The target is a DUF2969 domain-containing protein from Lactobacillaceae.

Target sequence: MARREKNVEIFEEEKMVNGNIVLELKTEKNELGSVRQDGNRFVVLLPNGETFKASSQKEAINILIRDYHLHRVN

Starting nanobody, numbered sequentially along the chain: QVQLVESGGGLVQAGGSLRLSCAASGFTFDIYAMAWFRRAPGKEREFVAAITIRRGGTFYTDSVKGRFTISRDHAKNTVSLQMNSLRPEDTAVYYCATGSQPDGWAYWGQGTRVTVSA

Computed backbone of the complex, before any changes:
Amino acid sequence: MARREKNVEIFEEEKMVNGNIVLELKTEKNELGSVRQDGNRFVVLLPNGETFKASSQKEAINILIRDYHLHRVN
Amino acid sequence: QVQLVESGGGLVQAGGSLRLSCAASGFTFDIYAMAWFRRAPGKEREFVAAITIRRGGTFYTDSVKGRFTISRDHAKNTVSLQMNSLRPEDTAVYYCATGSQPDGWAYWGQGTRVTVSA
Repeated sequence: MARREKNVEIFEEEKMVNGNIVLELKTEKNELGSVRQDGNRFVVLLPNGETFKASSQKEAINILIRDYHLHRVN
Repeated sequence: QVQLVESGGGLVQAGGSLRLSCAASGFTFDIYAMAWFRRAPGKEREFVAAITIRRGGTFYTDSVKGRFTISRDHAKNTVSLQMNSLRPEDTAVYYCATGSQPDGWAYWGQGTRVTVSA
């Protein structure tokens, strides 16, 4: 599944990692980060290793997209 | 009260089929994924299959690929495991789980027994 945001295609990929399901977001050239569930919350992992917590997967995905746009060089 | 309830286990001959069901209730948060694990006599619990509820992505352990199919039910927070071409080594107690986290899964059902006779 792909999401379009400001003329950049963002792709989602689900993977099983160490018994945990992780949702990765990326473009053709760059990784945006990942989202995994942690009990009743979701953990966002940025490429630089920083983490954030969210109450839903949708919120977690939005954090990744927003961070990507804030650090984007155009 | 948070509950996961498995059903559909039983005795079947090798080569036969069974369909397991798992229903989740009492959760106050969105369920992202549901999984099946199994524990054979004298062995550790092992992953069998998982599905993400909203996207429908599926994951299987190698030994069941092509034989087992996990699917979402129209019933809220319910998943099924269609088990075809069953073998004696599939004999186990099958557990439903949800609440994936870094060190495993947080919520488990009581299990449903599957026995496959030669």

Every structure and every effect on binding described here comes from computation, not experiment.

The first variant makes the change F59G in the binder's CDR2 loop, and it is predicted to be damaging. In the parent sequence, Phe59 lies against the target's Glu14, Lys15, Met16 and Ile21. Glycine has no side chain to cover that partly hydrophobic patch, which probably explains the loss, although the variant cannot be placed reliably on the target.

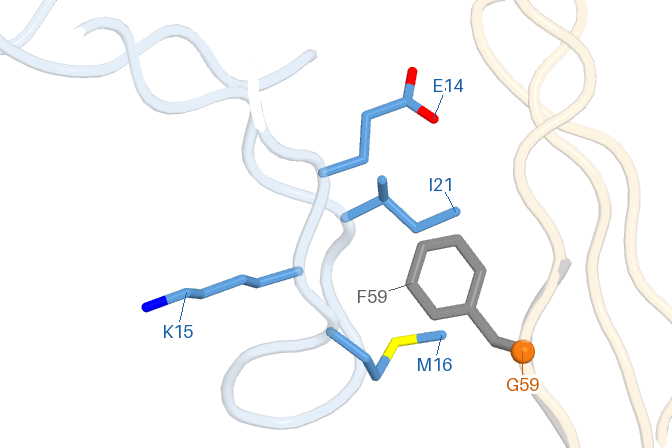
F59G overlaid on the parent's pose, with the old side chain in gray, the new residue in orange and target Glu14, Lys15, Met16 and Ile21 in blue. Only one of the repeated predictions is pictured each time, with dashes for its possible hydrogen bonds; the text goes by what most predictions agree on, which may be fewer bonds.

With F59S, predicted affinity is also lower than the parent's. The binding geometry is again uncertain, but a small, polar serine seems a poor substitute for a ring resting on the target's Met16 and Ile21. Phe59 stays.

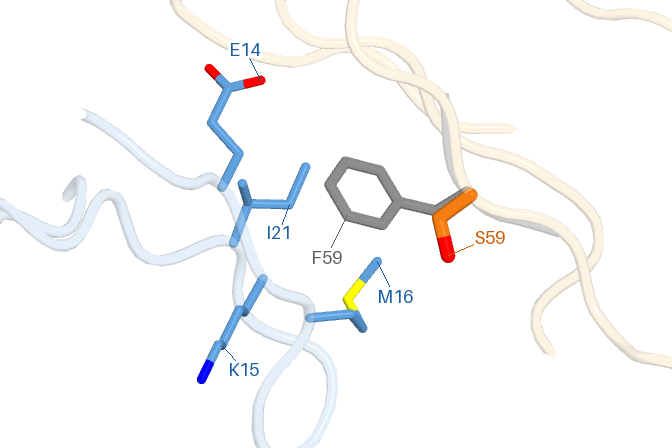
F59S superimposed on the parent's pose, beside target Glu14, Lys15, Met16 and Ile21.

In CDR3, P102D is computed to be favorable. The binder's Pro102 simply rests against target Arg36 and Asp38, whereas aspartate forms a salt bridge with Arg36. That attraction appears to outweigh the cost of bringing a negative charge close to Asp38. Elsewhere, binder Arg55 gains packing against target Glu12. This variant becomes the parent sequence.

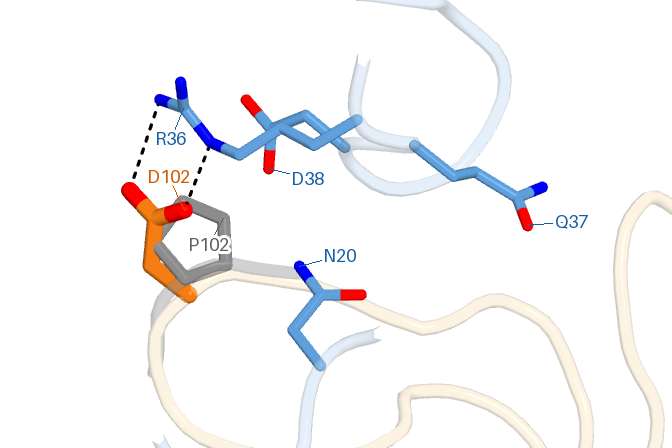
P102D with target Asn20, Arg36, Gln37 and Asp38.

Back in CDR2, F59T is predicted to be strongly deleterious. The model gives no dependable position for the threonine. Its short, branched side chain presumably cannot span the target surface from Glu14 and Lys15 to Met16 and Ile21 as the flat phenyl ring does.

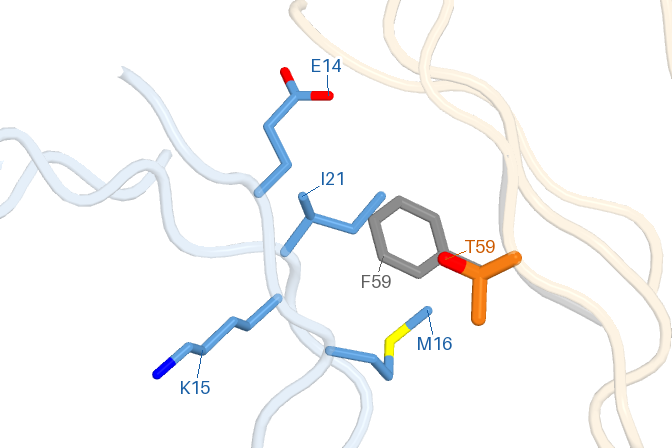
F59T laid over the parent's pose, with target Glu14, Lys15, Met16 and Ile21.

F59Y lowers predicted affinity too. Tyrosine keeps the ring and adds only a hydroxyl, so lost bulk cannot be the whole story at this position. The hydroxyl may be hard to accommodate, though without a trustworthy pose the contacts cannot tell us. Phenylalanine outranks all four replacements and is retained.

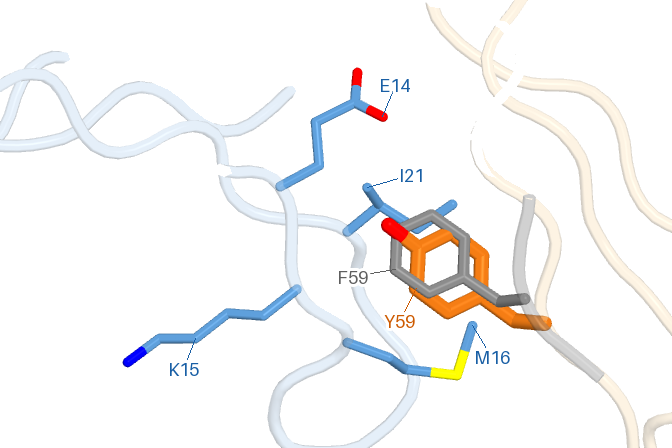
F59Y next to target Glu14, Lys15, Met16 and Ile21.

The next variant combines Y32L in CDR1, R54F in CDR2 and G99Y in CDR3, and it is computed to be highly unfavorable. In the parent sequence, Tyr32 hydrogen-bonds to target Glu14 and sits against Ile21, Gln37, Phe42 and Gln57. Binder Arg54 only grazes target Gln57 and Lys58, as binder Gly99 does target Gln37 and Gly39. Two new aromatic rings might crowd the interface, but the variant's placement is unresolved and no single change can be blamed. The combination is dropped.

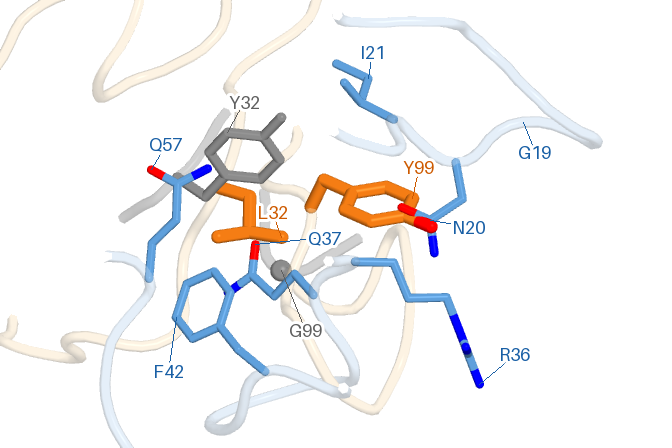
Y32L and G99Y overlaid on the parent's pose, among target residues including Asn20, Ile21, Gln37, Phe42 and Gln57.

D102G is predicted to be damaging. Glycine gives up the carboxylate that pairs with target Arg36, and it may also loosen CDR3. No reliable pose confirms this reading, but the outcome fits the idea that the salt bridge is worth the repulsion from target Asp38. The binder keeps Asp102.

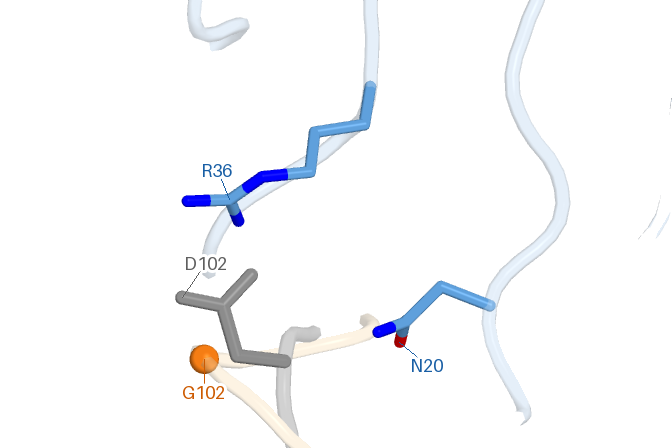
D102G with target Asn20 and Arg36.

Predicted affinity rises with G57T in CDR2. The binder's Gly57 hardly reaches target Glu14, while threonine both packs against it and forms a hydrogen bond to it. A carboxylate can accept several hydrogen bonds, so the gain plausibly comes from giving this glutamate another partner alongside binder Tyr32 and Thr52. Thr57 joins the parent sequence.

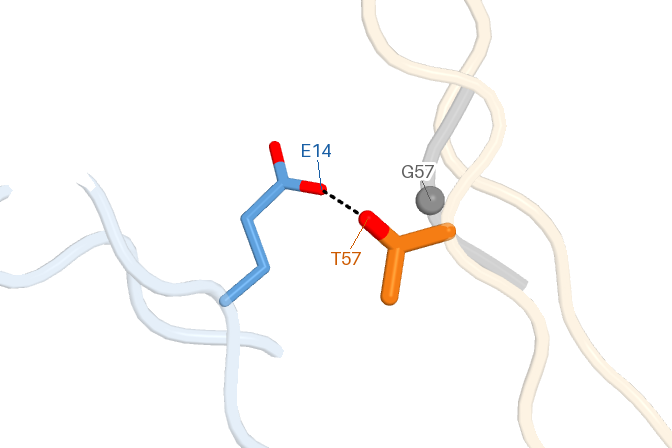
G57T beside target Glu14.

Together, R55K, T57V and D102N give a much lower predicted affinity. Binder Lys55 preserves the arginine's salt bridge to target Glu12 and its packing against Glu12 and Glu14. Binder Val57 still touches Glu14 but has no hydroxyl to bond with it, and the neutral Asn102 loses the salt bridge to target Arg36. Glu14 also loses its hydrogen bond from binder Tyr32 and its contact with binder Phe59.

Each replacement is similar in size to the original, which suggests that the missing polar interactions matter, though their separate costs are unknown. The parent sequence is unchanged.

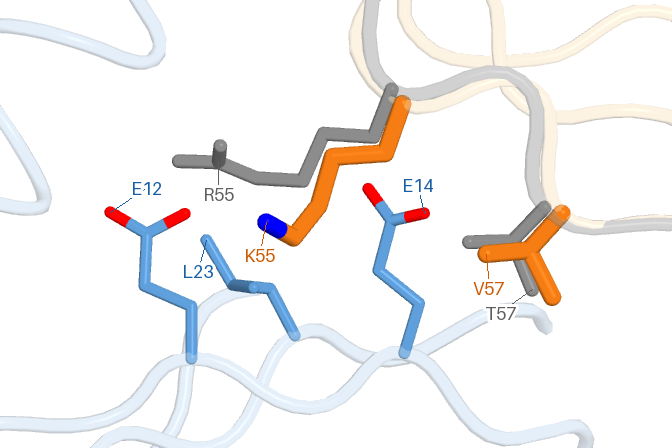
R55K and T57V with target Glu12, Glu14 and Leu23.

Another triple, T52F in CDR2 with G104Y and W105L in CDR3, is predicted to be severely damaging. The parent's Thr52 hydrogen-bonds to target Glu14 and nestles against Glu14 and Ile21. Binder Trp105 bonds to the backbone of target Gly19, while binder Gly104 makes no consistent contact. Neither a phenylalanine nor a leucine side chain can supply those hydrogen bonds. That is one possible cause, but the changes are not separated and the model settles on no clear arrangement. None is carried forward.

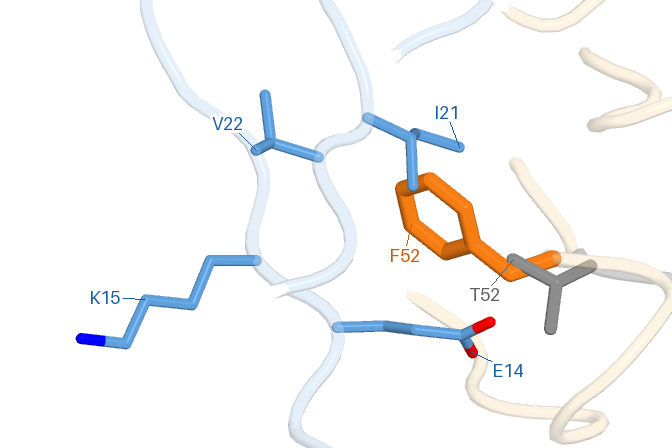
T52F superimposed on the parent's pose, near target Glu14, Lys15, Ile21 and Val22.

On its own, Y32L is predicted to be beneficial. Leucine gives up the tyrosine's hydrogen bond to target Glu14 and its contact with Phe42, but still packs against Ile21, Gln37 and Gln57, and its backbone now bonds to Gln37. Nearby, binder Asp30 gains a backbone hydrogen bond to target Gln37 and contacts with Phe42 and Ser56, while binder Thr52 loses touch with target Ile21.

The smaller side chain may let CDR1 settle more closely. The result also suggests that the earlier triple containing Y32L suffered from R54F, G99Y or the combination, although that variant also lacked Thr57. Leu32 is kept.

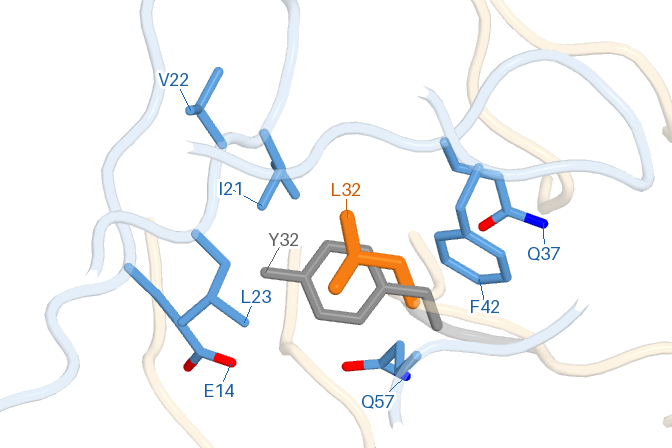
Y32L among target residues including Glu14, Ile21, Gln37, Phe42 and Gln57.

The combination of R54K, S100L and Q101S is predicted to be advantageous. In the current parent, Arg54 makes a salt bridge with target Glu12 and a hydrogen bond to Gln57, whereas lysine only brushes Gln57. Its binder neighbor Arg55, however, gains a salt bridge to target Glu14 and contact with Leu23, and binder Thr52 again meets target Ile21.

In CDR3, Leu100 keeps the serine's backbone-to-backbone hydrogen bond with target Gly39 and adds packing against Asn20 and Ile21. Binder Ser101 rests on target Asp38, as the glutamine does. The added hydrophobic contact is an appealing explanation, but the credit belongs to the set, and all three changes enter the parent sequence.

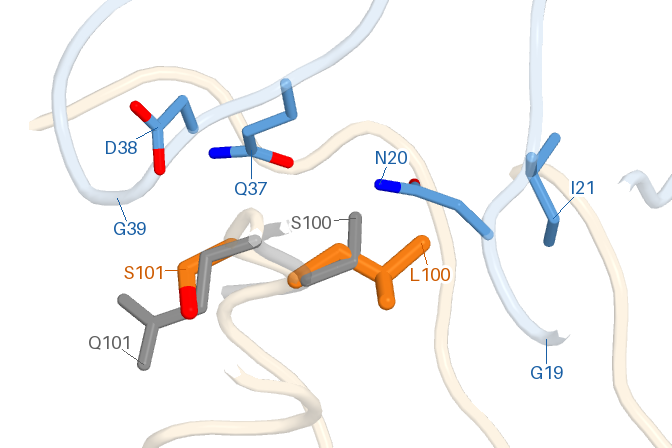
S100L and Q101S with target Gly19, Asn20, Ile21, Gln37, Asp38 and Gly39.

S101G sharply lowers predicted affinity. Where serine packs against target Asp38, glycine only skims that residue and its surroundings. The effect reaches the binder's CDR2, where Thr52 loses target Ile21 and Arg55 loses both target Leu23 and the salt bridge to Glu14. A more flexible CDR3 may alter how the whole nanobody sits. Ser101 stays.

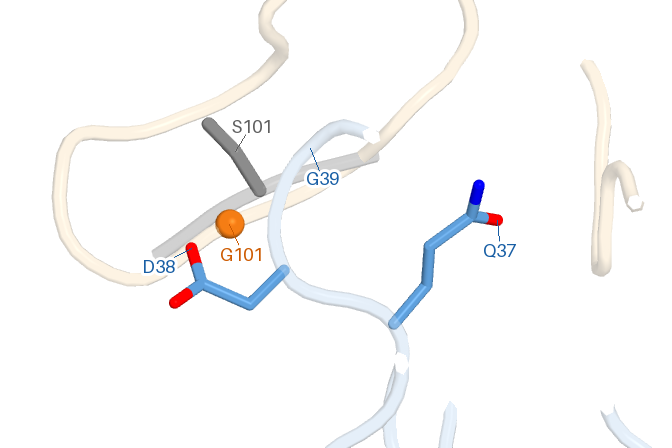
S101G beside target Gln37, Asp38 and Gly39.

One position earlier, L100N is computed to be very unfavorable. Asparagine still touches target Asn20 and forms hydrogen bonds to the backbone of Gly19 and Ile21, but it gives up leucine's packing on Ile21 and the backbone bond to Gly39. The same CDR2 contacts disappear as with S101G.

There are gains as well: binder Ala33 and Trp105 meet target Ile21, and binder Lys54 pairs with target Glu12. These apparently do not make up for losing a nonpolar side chain on a nonpolar surface and the contacts that accompany it. The binder retains Leu100.

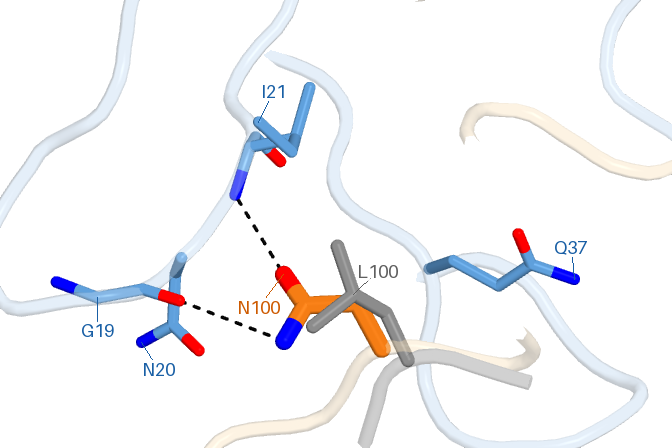
L100N with target Gly19, Asn20, Ile21 and Gln37.

In CDR1, D30F is predicted to be deleterious. The parent's Asp30 bonds through its backbone to target Gln37, lies against Phe42 and hydrogen-bonds to the backbone of Gln57. Phenylalanine might seem a natural partner for Phe42, yet it makes only glancing contact with that ring and with Gln37. Binder Phe29 also loses target Asn40, and binder Leu32 loses target Ile21 and its backbone bond to Gln37, suggesting that the loop is displaced. The change is not kept.

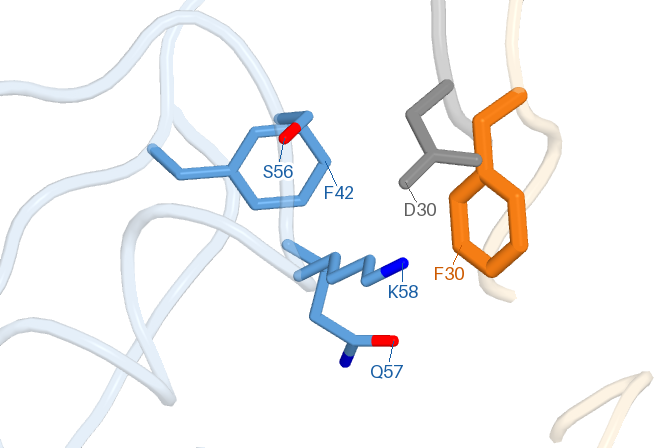
D30F near target Phe42, Ser56, Gln57 and Lys58.

Predicted affinity is likewise lower with D30M. Methionine finds no lasting contact with the target, binder Leu32 again loses target Ile21, and binder Arg55 loses a hydrogen bond to target Gln57. Since both a rigid and a flexible hydrophobic residue fall short, this position seems to prefer aspartate's short, polar side chain.

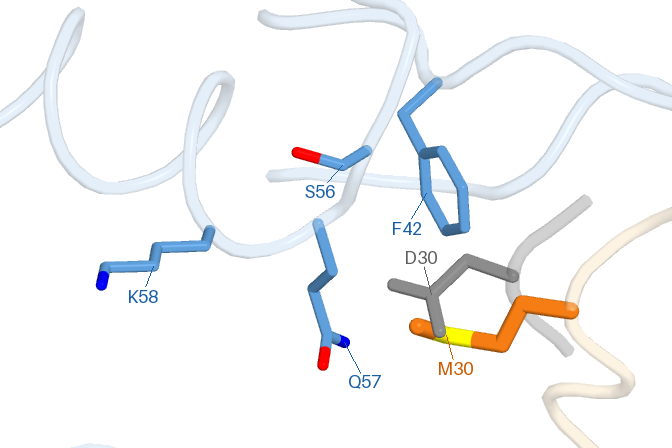
D30M with target Phe42, Ser56, Gln57 and Lys58.

The best design overall carries Y32L, R54K, G57T, S100L, Q101S and P102D. Its predicted binding is far better than that of the starting nanobody, and its interface is modelled with confidence.

Final sequence: QVQLVESGGGLVQAGGSLRLSCAASGFTFDILAMAWFRRAPGKEREFVAAITIKRGTTFYTDSVKGRFTISRDHAKNTVSLQMNSLRPEDTAVYYCATGLSDDGWAYWGQGTRVTVSA

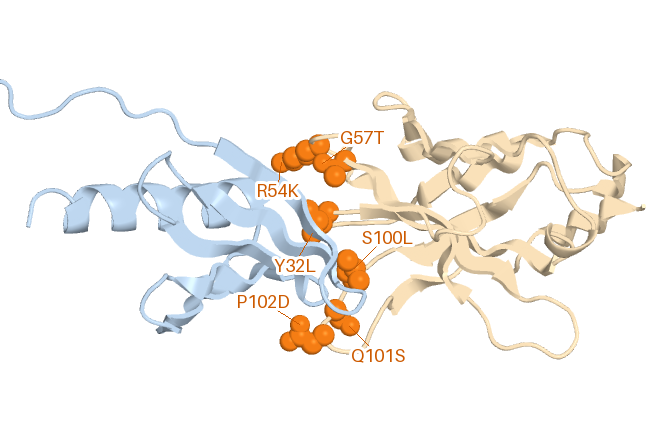
The whole final complex, with the target in pale blue, the binder in pale orange and the side chains that differ from the start as orange spheres.

For this target, the predictions favor nonpolar packing around its Ile21, supplied by the binder's Leu32, Phe59 and Leu100, with binder Phe47 joining Phe59 on target Met16. Around that patch, they favor matched polar partners. Hydroxyls at binder positions 52 and 57 serve target Glu14, binder Arg55 pairs with target Glu12 and Glu14, and binder Asp102 pairs with target Arg36. The target's stretch from Gln37 to Gly39 is held largely by backbone hydrogen bonds from CDR1 and CDR3, and the binder's short Asp30 and Ser101 appear to help seat those loops.

The predictions argue against glycine at binder positions 59, 101 or 102, small polar residues or even tyrosine at 59, asparagine at 100, and large hydrophobic residues at 30. They also suggest caution with changes that keep a side chain's shape but remove the hydroxyl or charge that the target pairs with.